Editing a nanobody against a DUF2513 domain-containing protein

The target, a DUF2513 domain-containing protein from Pseudomonadaceae: MRRDMELIRVIMLKLEDWDKSPSSIISSPDIGEDFPIEGFTPEQVEYHYKLIVDKGWIDTGGFPVRFGYFYFRALTDEGHDFVDSVRDEEVWAMTRDGAKKAGTFTLDLLGQLAKGFAKKQIEKHTGIEL

The starting nanobody (VHH): QVQLQESGGGLVQAGGSLRLSCTTSGLTSRIATVSWFRQAPGEEREFVGAIFRKDGITDYADSVKGRFTISRDNAKNTFYLQMNSLKTEDTAVYYCAALVYSADNRFESKEYWGQGTQVTVSS

Co-folded model of the target and the binder:
Amino acid sequence: MRRDMELIRVIMLKLEDWDKSPSSIISSPDIGEDFPIEGFTPEQVEYHYKLIVDKGWIDTGGFPVRFGYFYFRALTDEGHDFVDSVRDEEVWAMTRDGAKKAGTFTLDLLGQLAKGFAKKQIEKHTGIEL
Amino acid sequence: QVQLQESGGGLVQAGGSLRLSCTTSGLTSRIATVSWFRQAPGEEREFVGAIFRKDGITDYADSVKGRFTISRDNAKNTFYLQMNSLKTEDTAVYYCAALVYSADNRFESKEYWGQGTQVTVSS
Repeated sequence: MRRDMELIRVIMLKLEDWDKSPSSIISSPDIGEDFPIEGFTPEQVEYHYKLIVDKGWIDTGGFPVRFGYFYFRALTDEGHDFVDSVRDEEVWAMTRDGAKKAGTFTLDLLGQLAKGFAKKQIEKHTGIEL
Repeated sequence: QVQLQESGGGLVQAGGSLRLSCTTSGLTSRIATVSWFRQAPGEEREFVGAIFRKDGITDYADSVKGRFTISRDNAKNTFYLQMNSLKTEDTAVYYCAALVYSADNRFESKEYWGQGTQVTVSS
């Protein structure tokens, strides 16, 4: 199954936006059926959720991630960094374009591009070199 | 609002078997998942296995798959961890934990933990 960078972004934005207590855990034995995302198959959602967990962008509350299972306590610092960068549509557009020009992407590359473009946006608006 | 008590730990020889119990009380109708974890001295707590209350699906860590089985007795509000073909590496304090749904969200849960029971596997 091919990686889809739009799906990575959509999942991460939905996770940040979840109205829950920080200490509680969201759990499901079938993420693809229980958390459908318009325009994507259940199998695509399951696969990309596992990629996100394996990258270390979410805290599962100590439960191991098995294919199709969903556990979510909170975003990690790295997960928050990604979402904070790509919530801005201009940063996302640059990130997506940069990944397309590279010809392939990994979550590492996507995260590094998002961070780099977010940093440039901050430098542009504040005049502070980071 | 859920209490958990482990029992059944003890000393057993390698190759032997032991059954742990996790007795639950309180608002047990909201239990979503019961899980077993273990912690050996100087190590991080590791996942052993889980059972989902809704459909009885079970899941296990690779290190115990095929040797350990989780089951339940609804009449007794008790969950079991059957441990077969025990190895010295299985020596740990075993904890049961429950994810308990909030009244407002069928997916949102809070963790409740037992106090643990010692399992020692001698060579």

The site combined target strand residues Ile25 to Ser28 and Tyr71, helical Asp34, and loop residues including Ser24, Phe63, Arg66 and Tyr69. The binder's CDR3 lay along the strand, while its CDR2 and framework met the region from Phe63 to Tyr71. Numbering is sequential along each chain and follows no antibody scheme.

All structures and binding effects here were predicted by a model, and none should be taken as an experimental result. Each candidate was made from, and compared with, the best design so far, called the template.

Candidate 1. Were the binder to take on D59G and L99K, the predicted result would be a loss of binding. In the template, CDR2 Asp59 formed a salt bridge with target Arg66, and CDR3 Leu99 sat against target Ile25, Phe63 and Tyr71. The candidate could not be placed reliably. Removing the acid or putting a charge among hydrophobic groups could each have been responsible.

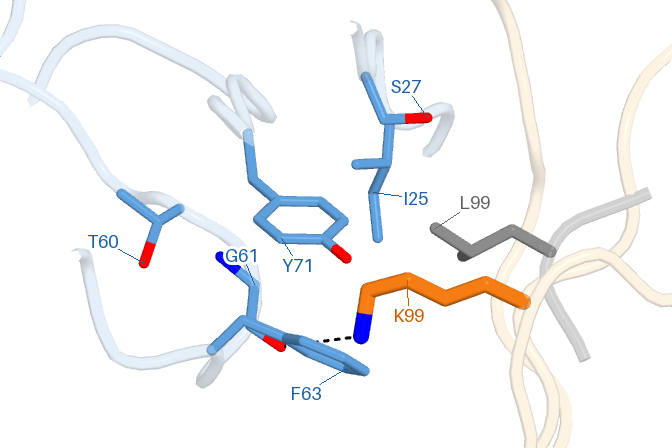
L99K beside target Ile25, Phe63 and Tyr71, with the old side chain gray, the new one orange and target residues blue. In every panel, a dashed line is a polar contact in that particular model; a bond that most other predictions lack is treated as absent in the text.

Candidate 2. T58I with L99E likely made the binder a looser one, by prediction. CDR2 Thr58 had only grazed target Tyr69, whereas Leu99 had occupied a hydrophobic patch, a costly place to bury a carboxylate. That made L99E the more plausible cause, though no dependable pose emerged and the edits were not separated.

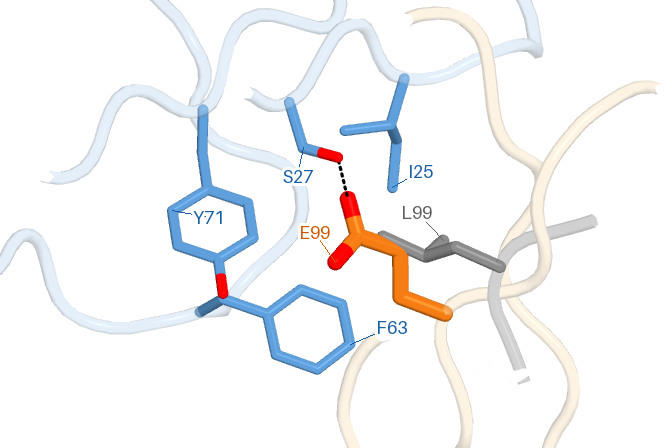
L99E with target Ile25, Phe63 and Tyr71.

Candidate 3. Under L99F and N105D, interaction with the target was predicted to be disfavoured. CDR3 Asn105 had made only glancing contact with target Trp18, and the new binding arrangement was uncertain. Phenylalanine kept position 99 hydrophobic, so its size or shape may have fitted poorly, although the added charge at 105 could also have mattered.

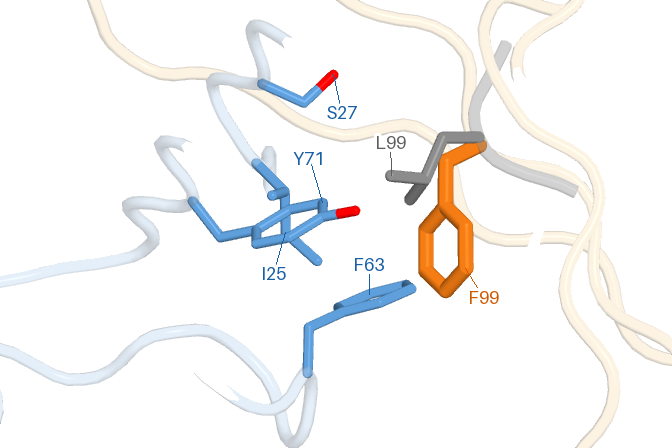
L99F, laid onto the template's pose, with target Ile25, Phe63 and Tyr71.

Candidate 4. With D59E and F107S, computed binding was diminished. CDR3 Phe107 had rested on target Ser28, Asp34 and Phe35 while its backbone hydrogen-bonded to that of target Ser27. Serine removed the ring, and glutamate lengthened the acid facing target Arg66. Without a trustworthy pose, neither edit could be singled out.

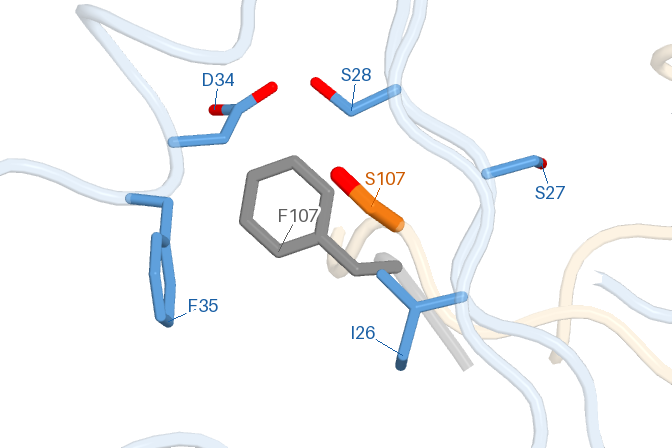
F107S with target Ser27, Ser28, Asp34 and Phe35.

Candidate 5. What F107T and K110L did, in the model, was leave binding about as it was. Thr107 lost the phenylalanine's contacts and only brushed target Trp18 and Ile26, and binder Tyr60 lost its backbone hydrogen bond to target Arg66. Leu110 settled against target Ser24, which the lysine had scarcely reached. Either that compensated or Phe107 mattered less than its contacts suggested. The starting design remained the template.

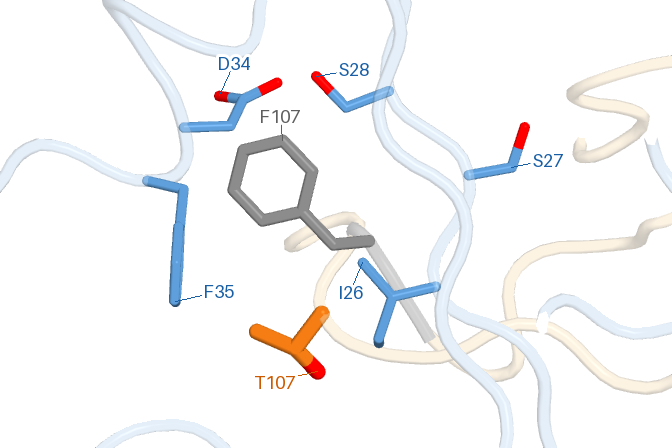
F107T with target Ile26, Ser27, Ser28, Asp34 and Phe35.

Candidate 6. There was reason to expect that E111Q made binding much stronger. Both side chains lay against target Ile25 from CDR3, and binder Phe52 lost its contact with target Pro29, so the contacts did not explain the gain. A neutral amide may be cheaper than a carboxylate to shield from water there, and it can also donate hydrogen bonds. This candidate became the template.

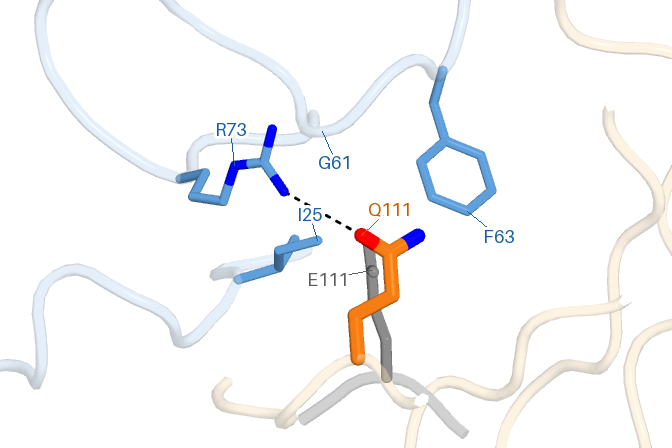
E111Q with target Ile25, Gly61, Phe63 and Arg73.

Candidate 7. Were the binder to take on S35R, the predicted result would be a large loss of binding. The small CDR1 Ser35 had fitted against target Phe63, and with arginine no convincing pose was found. A long, charged side chain probably had too little room beside that ring.

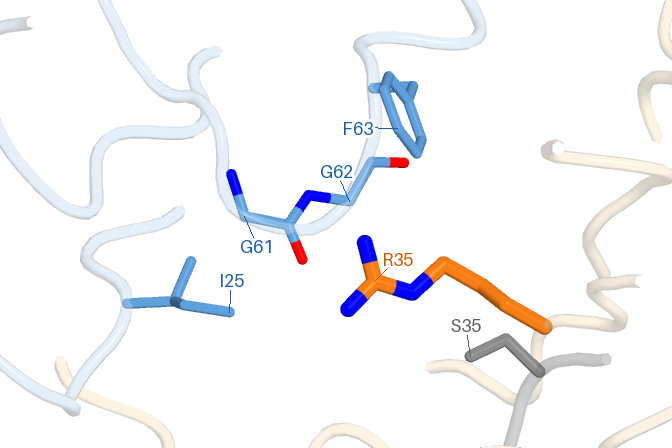
S35R with target Gly61, Gly62 and Phe63.

Candidate 8. Y101R left the binder, by prediction, neither appreciably tighter nor looser. Neither tyrosine nor arginine at this CDR3 position touched the target consistently, which probably explained why so large a chemical change mattered so little. The edit was not kept.

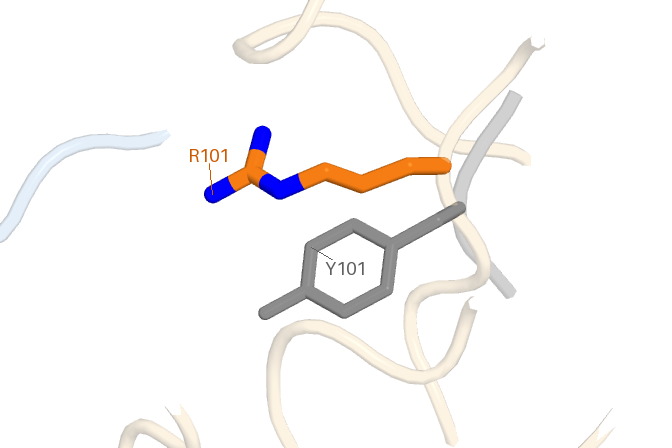
Y101R, with no target residue close enough to be drawn.

Candidate 9. Under E108L, the modelled interaction was disfavoured. CDR3 Glu108 had lain against target Lys20, Ser24 and Ile26 and hydrogen-bonded to Ser24. Leucine retained the packing but lost the bond, suggesting that this spot needed a polar tip as well as bulk. The template stood.

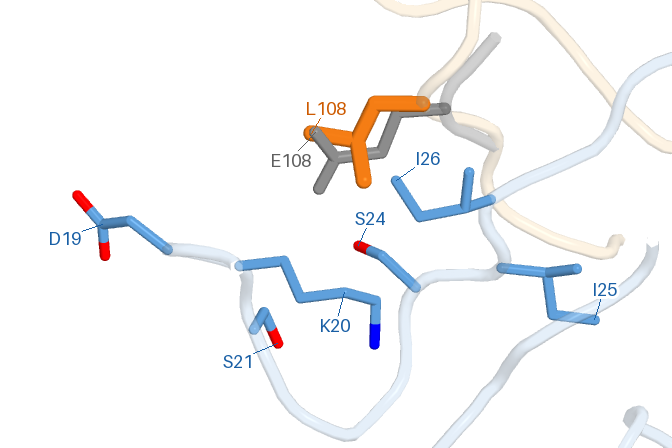
E108L with target Lys20, Ser21, Ser24 and Ile26.

Candidate 10. With L99M and E108N, predicted binding was greatly diminished. The complex could not be modelled with confidence. Methionine replaced the branched leucine at target Ile25 and Phe63 with a more flexible chain, while asparagine, shorter than glutamate, may have fallen short of target Ser24. Either could have contributed.

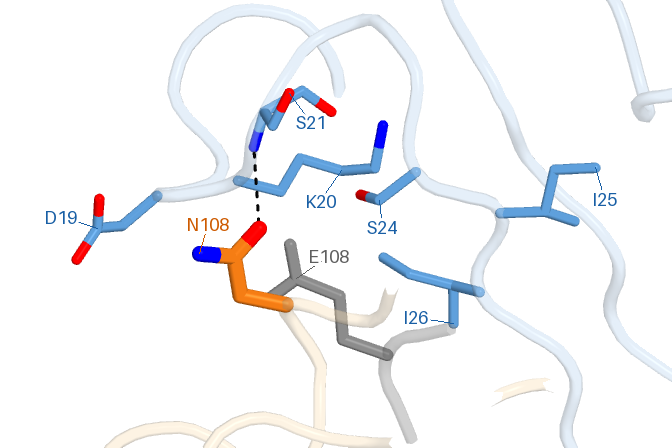
E108N with target Lys20, Ser21, Ser24 and Ile26.

Candidate 11. What F52Y and K110D did was boost computed binding. In CDR2, Tyr52 kept the phenylalanine's contact with target Tyr69 and added a hydrogen bond to target Tyr71. Asp110, like the lysine, hardly met target Ser24. The new hydroxyl offered the simplest explanation, but the charge reversal was not tested alone. Both edits entered the template.

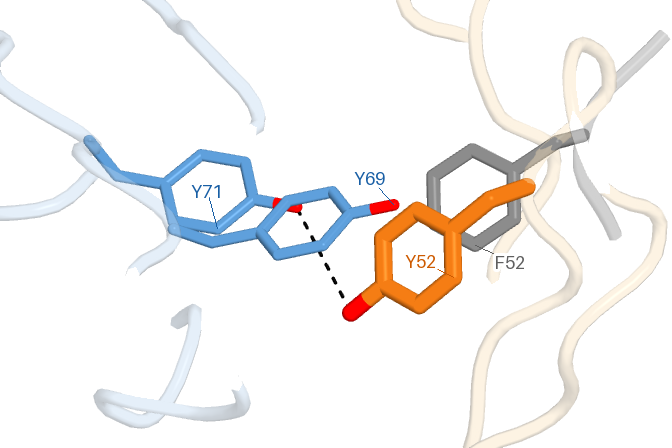
F52Y with target Tyr69 and Tyr71.

Candidate 12. There was reason to expect that Y101R with S109F made binding stronger. CDR3 Phe109 preserved the serine's backbone hydrogen bond to target Ile25 and added packing on target Ser27, although binder Arg106 lost its salt bridge to target Asp34. Arg101 still made no lasting contact and had been neutral alone on an earlier template, so the ring probably supplied the gain. Both edits were carried forward.

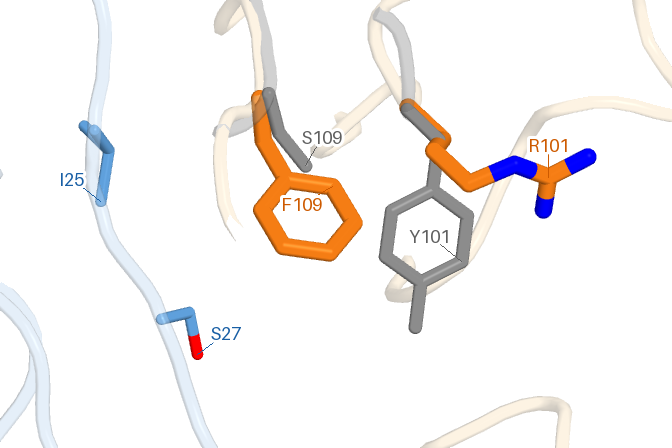
S109F and Y101R, with target Ile25 and Ser27.

Candidate 13. Were the binder to take on F107E and F109H, the predicted result would be a loss of binding. Both positions kept their backbone hydrogen bonds, and His109 still lay on target Ser27. Glu107, however, gave up contact with target Ser28 and Phe35 and brought a negative charge close to target Asp34. Repulsion was a plausible cause, though the histidine may have shared the blame.

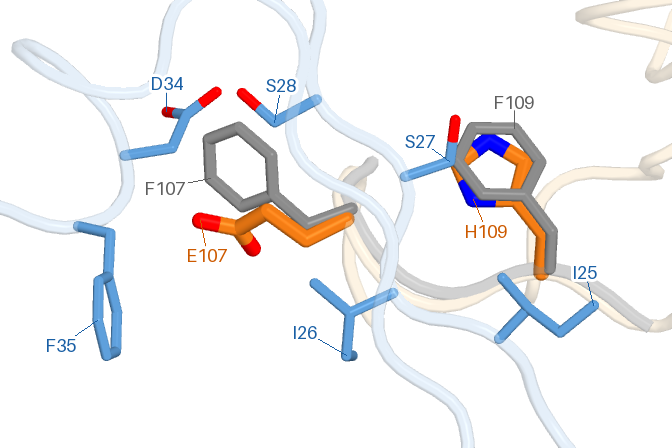
F107E and F109H with target Ile25, Ser27, Ser28, Asp34 and Phe35.

Candidate 14. L99Q with F109Y likely made the binder far looser, by prediction. No reliable pose was obtained. Glutamine put a polar amide where leucine had met target Ile25, Phe63 and Tyr71, and tyrosine added a hydroxyl to the ring by target Ser27. Earlier results at position 99 pointed toward L99Q without isolating it.

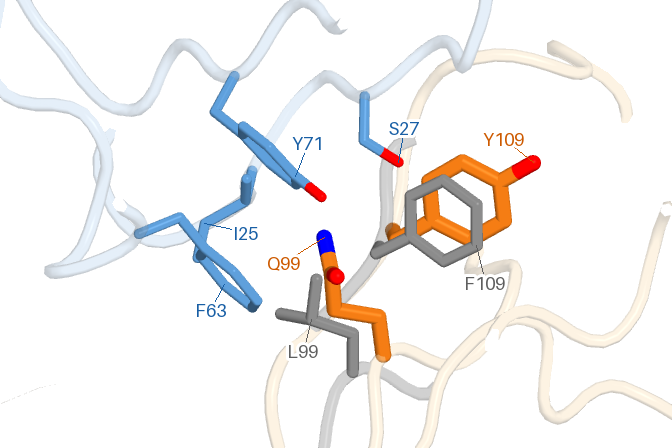
L99Q and F109Y with target Ile25, Ser27, Phe63 and Tyr71.

Candidate 15. Under S35I and Q111Y, the modelled interaction was strongly disfavoured. In this template, Gln111 hydrogen-bonded to target Arg73 and the backbone of target Gly61. Tyr111 kept the Gly61 bond and added packing on Gly61 and target Phe63, but lost the Arg73 bond. Ile35 touched Phe63 as serine had, while the binder's framework Phe47 lost contact with it. The two larger side chains may have crowded that ring.

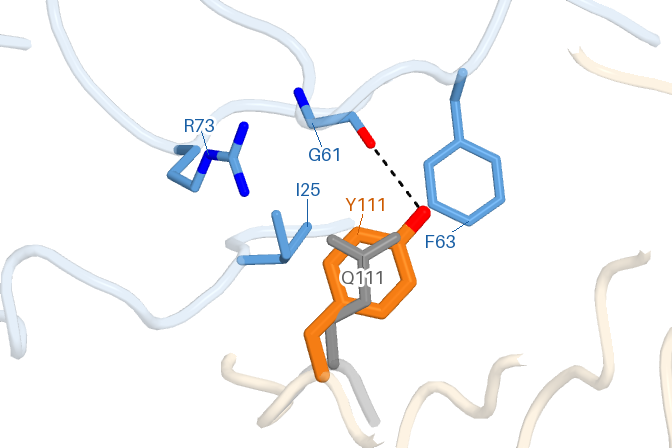
Q111Y with target Ile25, Gly61, Phe63 and Arg73.

Candidate 16. With T33P and L99P, predicted binding was diminished. CDR1 Pro33 reached target Phe63 and Tyr71, which threonine had not done consistently, but Pro99 kept none of the leucine's contacts. Binder Phe109 gained contact with target Ile25, and binder Gln111 shifted from Ile25 to Phe63. These rearrangements apparently did not make up for the leucine, and either proline may have strained the backbone.

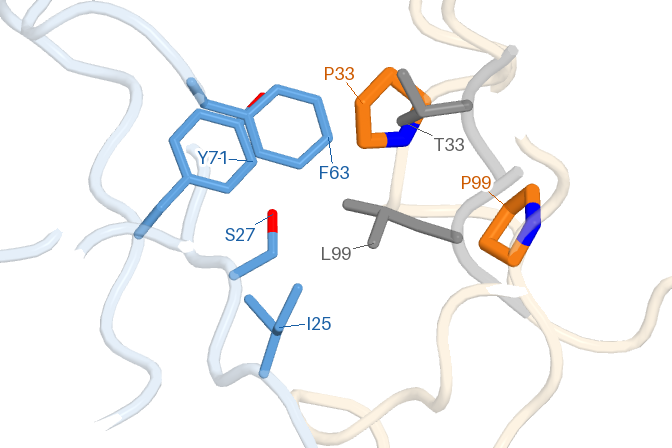
L99P and T33P with target Ile25, Phe63 and Tyr71.

The best design was candidate 12, carrying F52Y, Y101R, S109F, K110D and E111Q. It was predicted to bind far better than the start, with moderate confidence in the modelled interface.

Its sequence: QVQLQESGGGLVQAGGSLRLSCTTSGLTSRIATVSWFRQAPGEEREFVGAIYRKDGITDYADSVKGRFTISRDNAKNTFYLQMNSLKTEDTAVYYCAALVRSADNRFEFDQYWGQGTQVTVSS

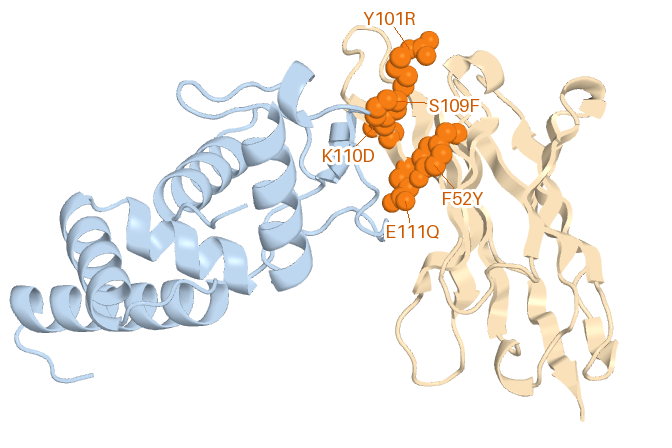
The whole final complex, with the target pale blue, the binder pale orange and side chains that differ from the start as orange spheres.

The predictions favored a binder that paired its CDR3 backbone, at positions 107 and 109, with target Ser27 and Ile25, and surrounded target Phe63 with a small Ser35, an aromatic Phe47 and an aliphatic Leu99. Every candidate that replaced Leu99 fared worse, though each carried a second edit. The clearest preference was for neutral glutamine over glutamate at binder position 111, near target Ile25, Gly61 and Arg73. Position 108 suited a glutamate able to hydrogen-bond to target Ser24. On evidence from paired edits, the models also favored tyrosine at 52, bonding to target Tyr71, and phenylalanine at 109, covering target Ser27.

The predictions argued against bulk at binder position 35, a purely hydrophobic side chain at 108 and, less directly, an acid at 107 beside target Asp34. Phe107 packed well but could be replaced in one pairing, and position 101 appeared tolerant. The starting salt bridges to target Arg66 and Asp34 were absent from the final model, which relied on close packing and well-placed hydrogen bonds.